Substitutions in a nanobody directed at a Thermoflavifilum DUF167 domain-containing protein

Target, the DUF167 domain-containing protein (possibly a single domain of it): MQTTLTIHVHAPARQARYRWLDTSTLKMHVCAPREKGKANEQLIADLASHLHLNKQDIQMVSGHTSTLKRVILPLSLEEIHQRMP

Starting nanobody (VHH): QVQLAETGGGLVQPGGARTLSCAASESISIFHAIGWYRQAPGKPRELVAEIFSNGFLLYGDSLKGRFTISRDNAANTVNLQMNNLAPEDTALYYCNALLVRGLTQTSYWGQGTQVTVSS

The two are predicted to dock like this:
Amino acid sequence: MQTTLTIHVHAPARQARYRWLDTSTLKMHVCAPREKGKANEQLIADLASHLHLNKQDIQMVSGHTSTLKRVILPLSLEEIHQRMP
Amino acid sequence: QVQLAETGGGLVQPGGARTLSCAASESISIFHAIGWYRQAPGKPRELVAEIFSNGFLLYGDSLKGRFTISRDNAANTVNLQMNNLAPEDTALYYCNALLVRGLTQTSYWGQGTQVTVSS
């Protein structure tokens, strides 16, 4: 099962946190700075941690230089919400 | 089922312009996101542009402001205006729509329309 999420990213943040804006759109605060892909790397790490995935299982398909990202995850949307309420 | 149909492809000279249109069998307002991807031979498919239901726009990283996506509610189409086309823009351009119902996602793809920029 594969799910596409839209993620609004705030970086840098003092504390990592997230909230759902709708069932397929996530707002995420990451502690890494925006420079040179560090925020993207931290976003992937935070997702992997929340979802119990390997980082390589998460594919960022667009928005590498934007605060708005599209990512593909190998979980159903229901499973994602169970792990990230 | 949702059907997407692309039009507007063809041969274009370098520096030229072209508008692609994606017609949907359902109202385009039902989609969480709708837009355009492209694939050149031997390369992975990449995002060109998309419009989200909340009005946000997302453009591919390498387009440098040359492309503009818009919706035409009267025609029920999503259009891609491409300006200053170059040989690297040669690709098969696909319409894509993402439908979200509660916790279910469905992605729909068109058949694609070829844009060829002469060298």

The site comprised a strand surface of the target (including T4, T6, H8, S62, L68 and R70), nearby loops (T23, S24 and H64) and a helix (L77, E78 and H81). In the starting binder, CDR2 lay on the strands, with E50 forming a salt bridge to target R70 and F52 resting against target T6, L68 and R70. Framework residues L47 and D61 met target S62 and H64, respectively, while CDR3 reached target T4, the T23–S24 loop and the helix.

Residues are numbered sequentially along each chain, without an antibody numbering scheme. All structures and binding outcomes were predicted computationally, and none came from an assay. Each candidate was compared with the current lead, initially the starting nanobody.

The L98K substitution in CDR3 was inferior by the score. Leucine had only grazed target T4 and R70, and the lysine candidate could not be placed on the target with confidence. Repulsion between lysine and the positively charged R70 was a plausible cause, although no reliable structure was available to show it.

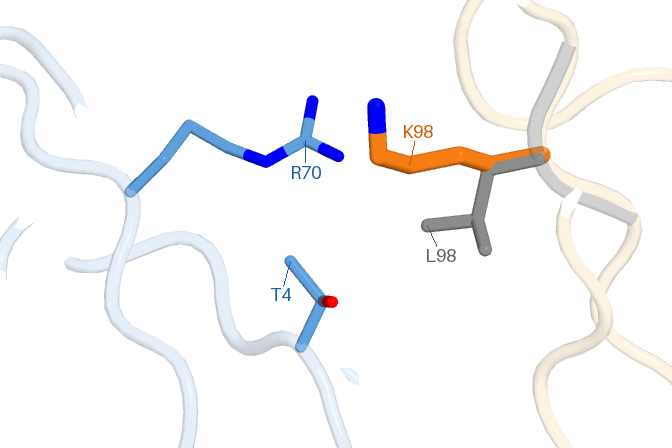
Binder substitution L98K, overlaid on the earlier design's pose, with the old side chain in gray, the new one in orange and target T4 and R70 in blue. In every panel, a dashed line is a polar contact in that particular model; only those that persist from model to model count as bonds in the text.

With F56Y in CDR2, computed binding was essentially unchanged. Both rings lay against target H8 and L68, so the added hydroxyl appeared to be tolerated without contributing anything. The starting nanobody remained the current lead.

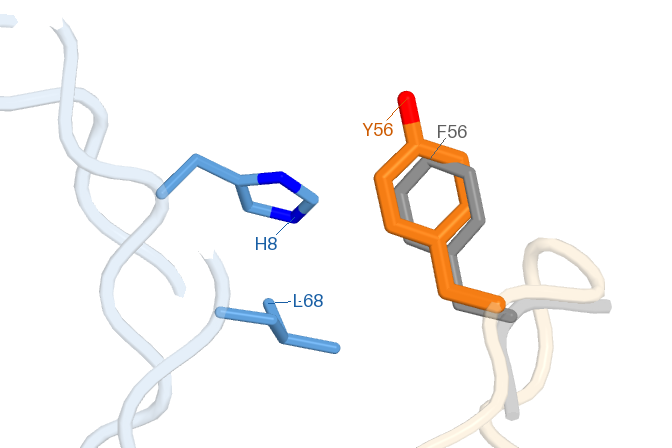
Binder substitution F56Y beside target H8 and L68.

T104G in CDR3 was predicted to destabilize the complex. Threonine had made only marginal contact with target L77, yet the glycine candidate had no reliable binding orientation. So small a contact did not explain the result; glycine may have made the loop too flexible.

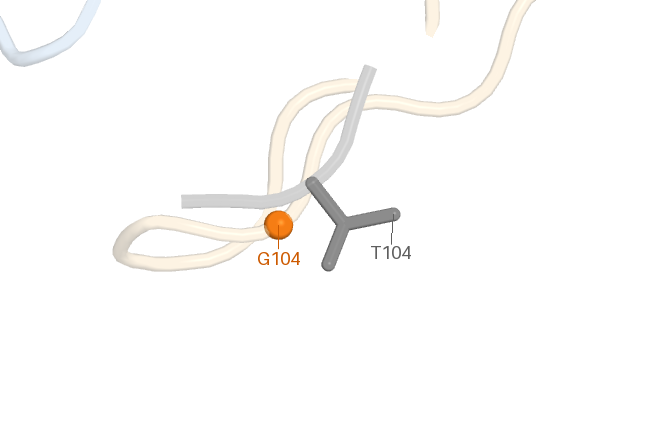
Binder substitution T104G, with no target residue close enough to be drawn.

The F56E candidate was predicted to bind more tightly. In place of the ring's packing against target H8 and L68, glutamate formed a hydrogen bond to H8, and binder H32 gained contact with target S24. A carboxylate can accept a hydrogen bond from histidine, which probably suited this spot better than either aromatic ring had. This candidate became the current lead.

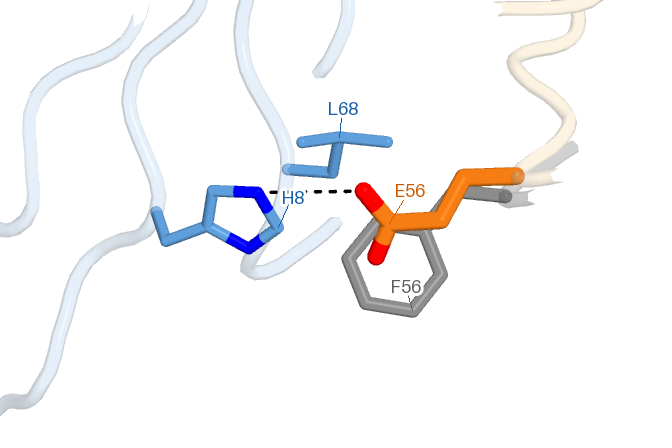
Binder substitution F56E beside target H8 and L68.

G102S in CDR3 was about level with the current lead by the score. Both residues formed a hydrogen bond to target T23 through their own backbone, so the serine side chain apparently had little to add. Glycine was retained.

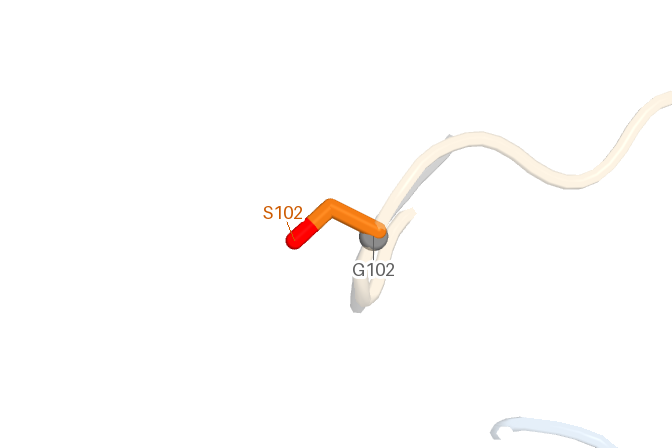
Binder substitution G102S, with no target residue near enough to show.

On substitution of Q105T in CDR3, computed binding went down sharply. Glutamine had rested against target T3 and formed hydrogen bonds to target S24 and the backbone of T4; with threonine, the placement of the nanobody became uncertain. Threonine is also polar, but its short, branched side chain probably could not reach the partners of the glutamine amide.

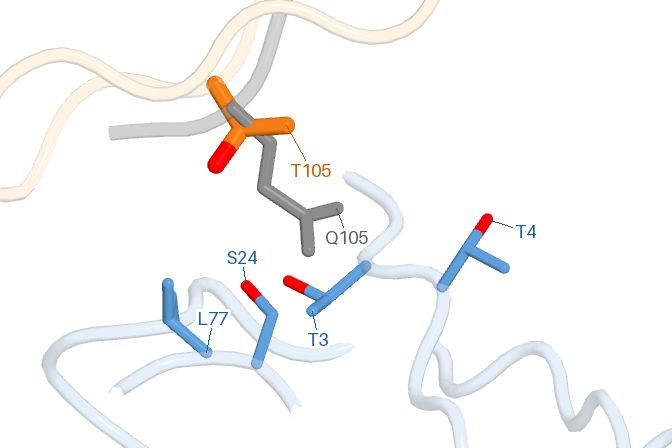
Binder substitution Q105T, overlaid on the earlier design's pose, with target T3, T4, S24 and L77.

L98D was predicted to stabilize the complex. Where leucine had only brushed target R70, aspartate formed a salt bridge, giving that arginine a second acidic partner alongside binder E50. Binder H32 exchanged its contact with target S24 for a hydrogen bond to T6, and binder E56 gained packing against target L68 as binder L58 lost it. Charge complementarity was the likely explanation, consistent with the opposite effect of lysine. F56E/L98D became the current lead.

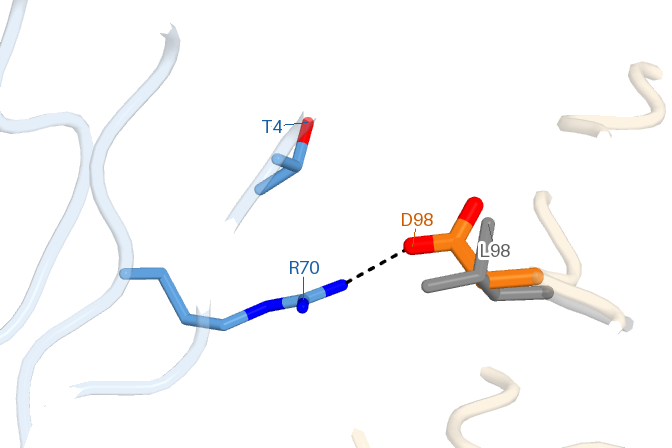
Binder substitution L98D near target T4 and R70.

The D98S candidate was predicted to bind much more weakly. The salt bridge to target R70 disappeared, and serine made no persistent contact in its place. Binder H32, E56 and V100 also lost their respective contacts with target T6, S24 and L68. This suggested that position 98 needed the negative charge, and that being small and polar was insufficient.

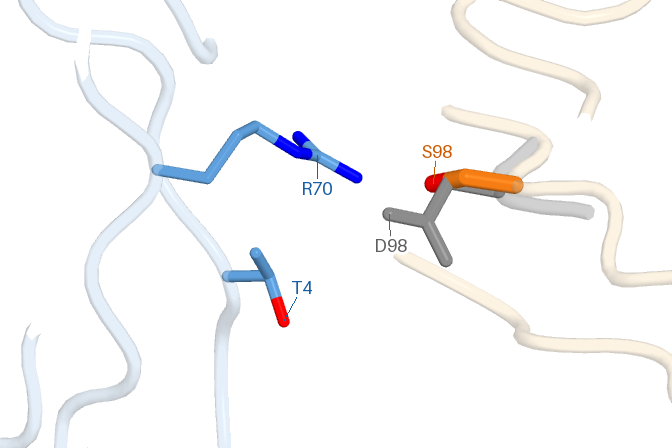
Binder substitution D98S near target T4 and R70.

G102A left computed binding about the same and was not carried forward. Alanine preserved the backbone hydrogen bond to target T23, as serine had. The position seemed to accept a small side chain without benefiting from one.

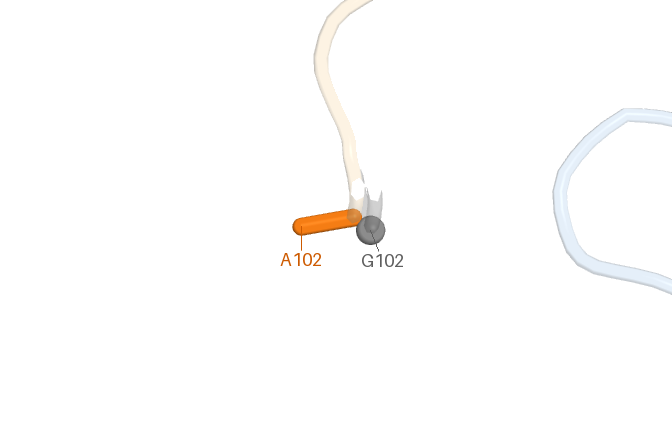
Binder substitution G102A, with no target residue within drawing range.

H32N in CDR1 was inferior by the score. Histidine had formed a hydrogen bond to target T6, whereas asparagine found no lasting partner. In CDR3, V100 and Q105 lost their interactions with target S24, and L103 lost its packing against target T23. The shorter side chain may have failed both to reach the strand and to support the neighboring binder loop.

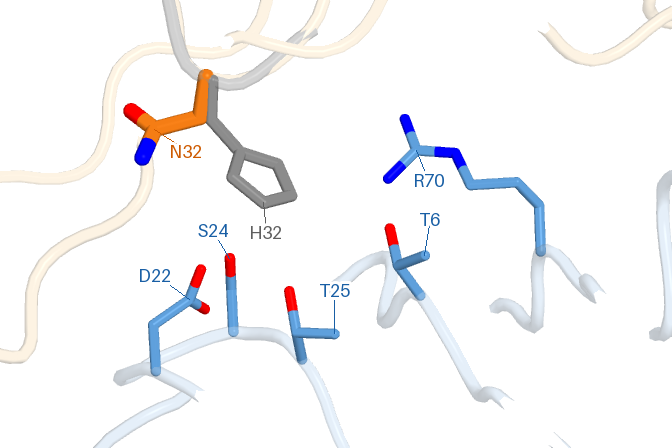
Binder substitution H32N among target T6, D22, S24, T25 and R70.

L58V in CDR2 was predicted to destabilize the complex substantially. Leucine had packed against target S62 and R70, while valine only skimmed these residues and L68. Binder F52 lost its packing on target T6 and L68, and the hydrogen bond from binder H32 moved from target T6 to S24. New contacts, from binder D61 to target S62 and between the backbones of binder L103 and target E78, did not compensate. The extra length of leucine probably helped seat CDR2 on the strands.

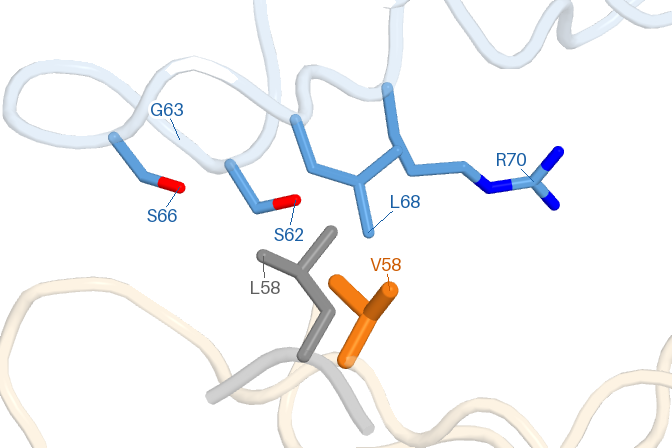
Binder substitution L58V with target S62, G63, S66, L68 and R70.

With A33G in CDR1, computed binding went down markedly. Alanine had only lightly touched target R70, and glycine made no consistent contact. Binder E50 lost its packing on R70, binder H32 switched from target T6 to S24, and binder L58 replaced E56 against target L68. The direct contact was too slight to account for the effect, suggesting that alanine helped hold the surrounding binder residues in position.

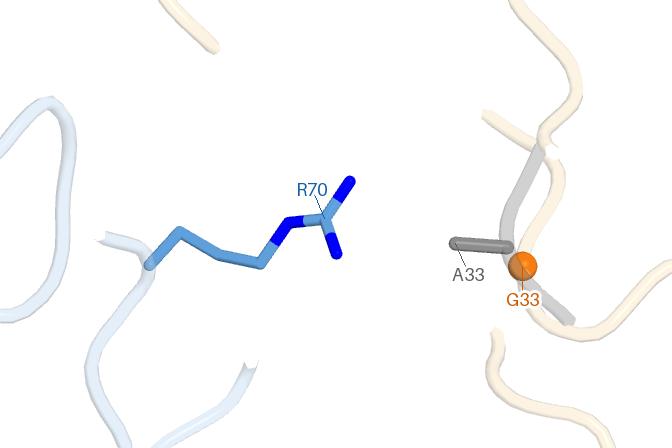
Binder substitution A33G near target R70.

The E56L candidate was predicted to bind more weakly. Glutamate had lain against target L68, whereas leucine made only a glancing contact with target H8; binder H32 gained contact with target S24. Leucine cannot form the hydrogen bond to H8 seen when glutamate was introduced, which may have contributed to the decline.

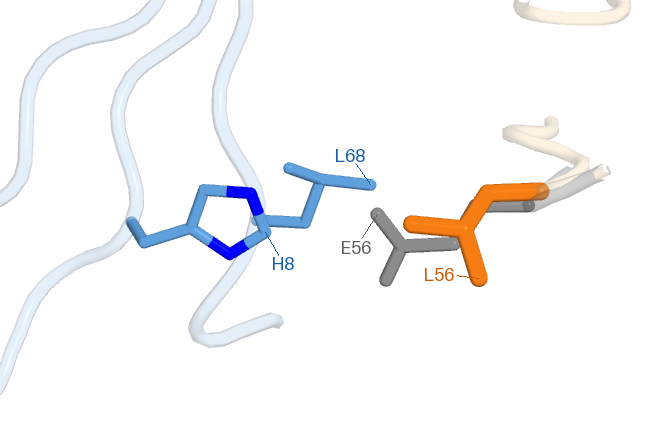
Binder substitution E56L beside target H8 and L68.

S107L in CDR3 was superior by the score. Serine had made no sustained target contact, and leucine just reached target T4. Binder Q105 gained packing against T4 while giving up its hydrogen bond to target S24. The larger, nonpolar side chain may have settled this part of the loop against the strand, although these modest changes did not clearly explain the gain. F56E/L98D/S107L became the current lead.

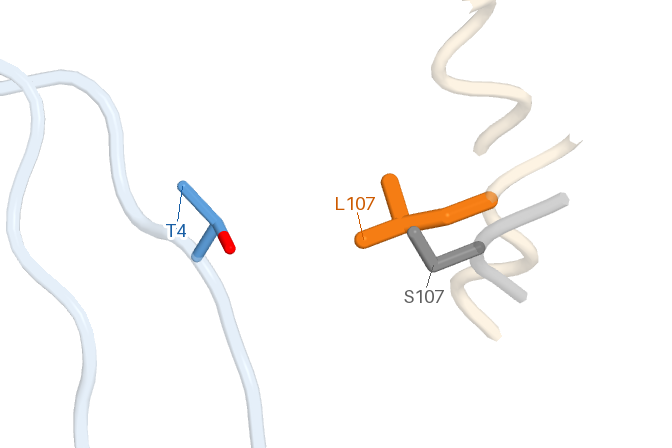
Binder substitution S107L near target T4.

H32N, now in the background containing L107, was far inferior by the score. The hydrogen bond from histidine to target T6 gave way to faint contacts with target T6, S24 and R70, and binder E56 lost its hydrogen bond to target H8. In both backgrounds, asparagine thus disturbed contacts beyond its own, suggesting a wider supporting role for histidine.

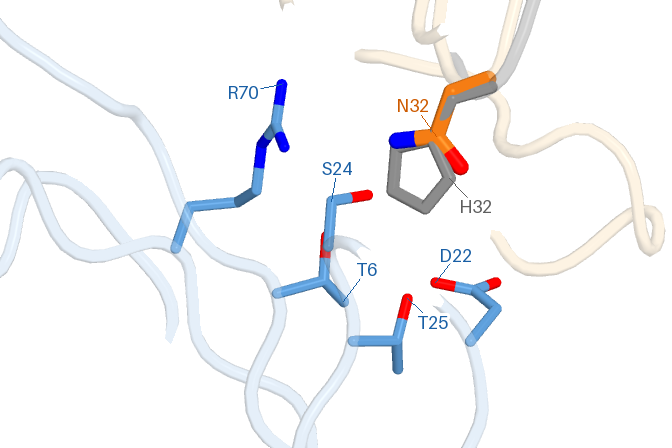
Binder substitution H32N with target T6, D22, S24, T25 and R70.

Computed binding went down with E56I. Glutamate had provided both a hydrogen bond to target H8 and packing against target L68, but isoleucine kept only a slight contact with L68. Together with the phenylalanine, tyrosine and leucine results, this suggested that the carboxylate mattered more here than hydrophobic bulk.

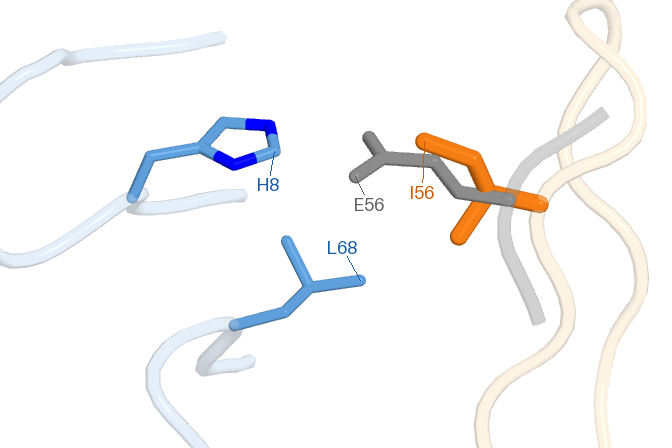
Binder substitution E56I beside target H8 and L68.

N54S in CDR2 was predicted to have little effect on the stability of the complex. Neither asparagine nor serine engaged the target consistently, so there was presumably little to gain or lose by the exchange. Asparagine was kept.

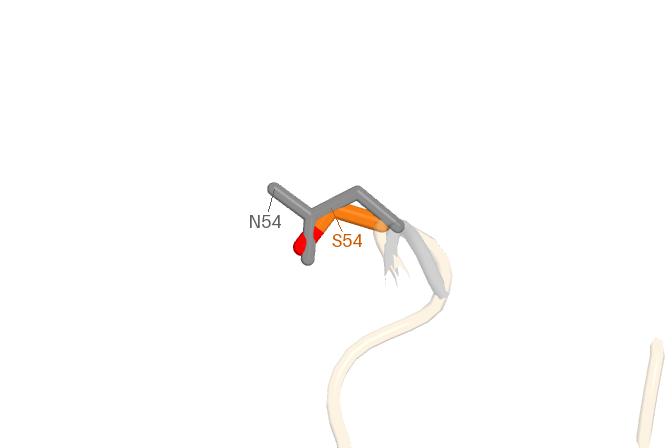
Binder substitution N54S, with no target residue close enough to appear.

The T104S candidate was comparable to the current lead by the score and was not adopted. Serine, like threonine, made only marginal contact with target L77. Set against the earlier glycine result, this suggested that the methyl group was dispensable, while having a side chain helped maintain the loop's shape.

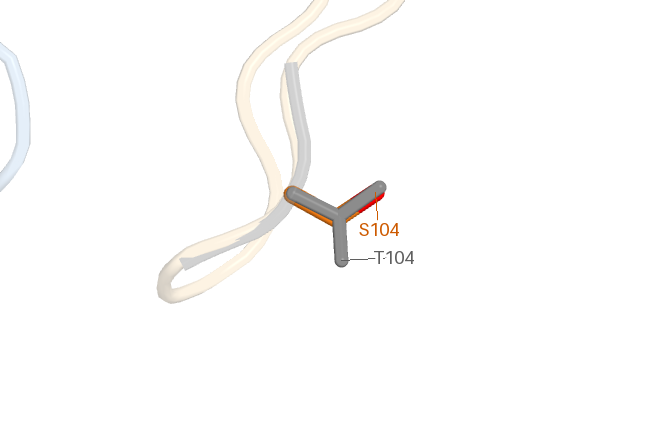
Binder substitution T104S, with no target residue near enough to be drawn.

The L103Y candidate, altered in CDR3, was predicted to bind about as tightly as the current lead. Leucine had packed against target T23, E78 and H81, and tyrosine retained T23 and H81. Elsewhere, the backbone of binder Y59 gained a hydrogen bond to target S62. The gain and loss may have offset each other, and leucine was retained.

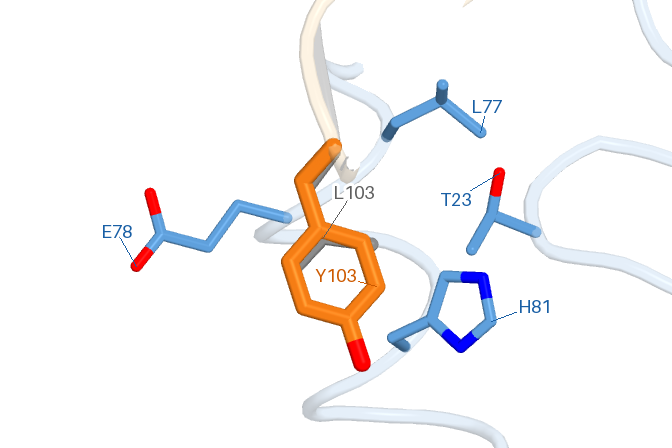
Binder substitution L103Y with target T23, L77, E78 and H81.

The best design overall was F56E/L98D/S107L, which had a confidently modelled interface and was predicted to bind much more tightly than the starting nanobody.

Final sequence: QVQLAETGGGLVQPGGARTLSCAASESISIFHAIGWYRQAPGKPRELVAEIFSNGELLYGDSLKGRFTISRDNAANTVNLQMNNLAPEDTALYYCNADLVRGLTQTLYWGQGTQVTVSS

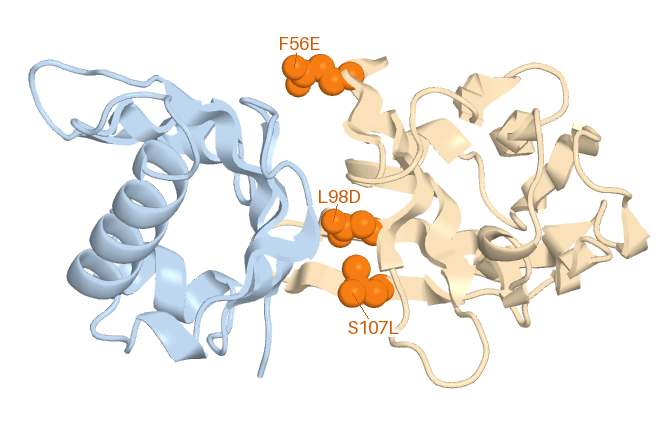
The whole final complex, with the target in pale blue, the binder in pale orange and the side chains that differ from the start as orange spheres.

For this target, the predictions favored a binder that surrounded target R70 with acidic and nonpolar side chains. Binder E50 and D98 supplied the salt bridges, while F52 and L58 packed against the arginine and its neighbors on the strands. Polar groups of sufficient reach were favored around this center: binder E56 for target H8, binder H32 for target T6, and binder Q105 for the backbone of target T4. Leucine was preferred to serine at binder position 107, near T4.

At the edges, binder position 102 bonded to target T23 through its backbone and accepted glycine, alanine or serine, while position 103 met the helix with either leucine or tyrosine. Serine was also tolerated at binder positions 54 and 104. Binder L47, D61 and V100 contacted target S62, H64 and S24, respectively, but like E50 and F52 they were never varied, so their importance was inferred from contacts alone.

Within the binder, the predictions disfavored lysine or loss of the negative charge at 98, hydrophobic replacements for E56, the shorter side chains tried at 32, 58 and 105, and glycine at 33 or 104, even though those last two positions made little direct contact with the target.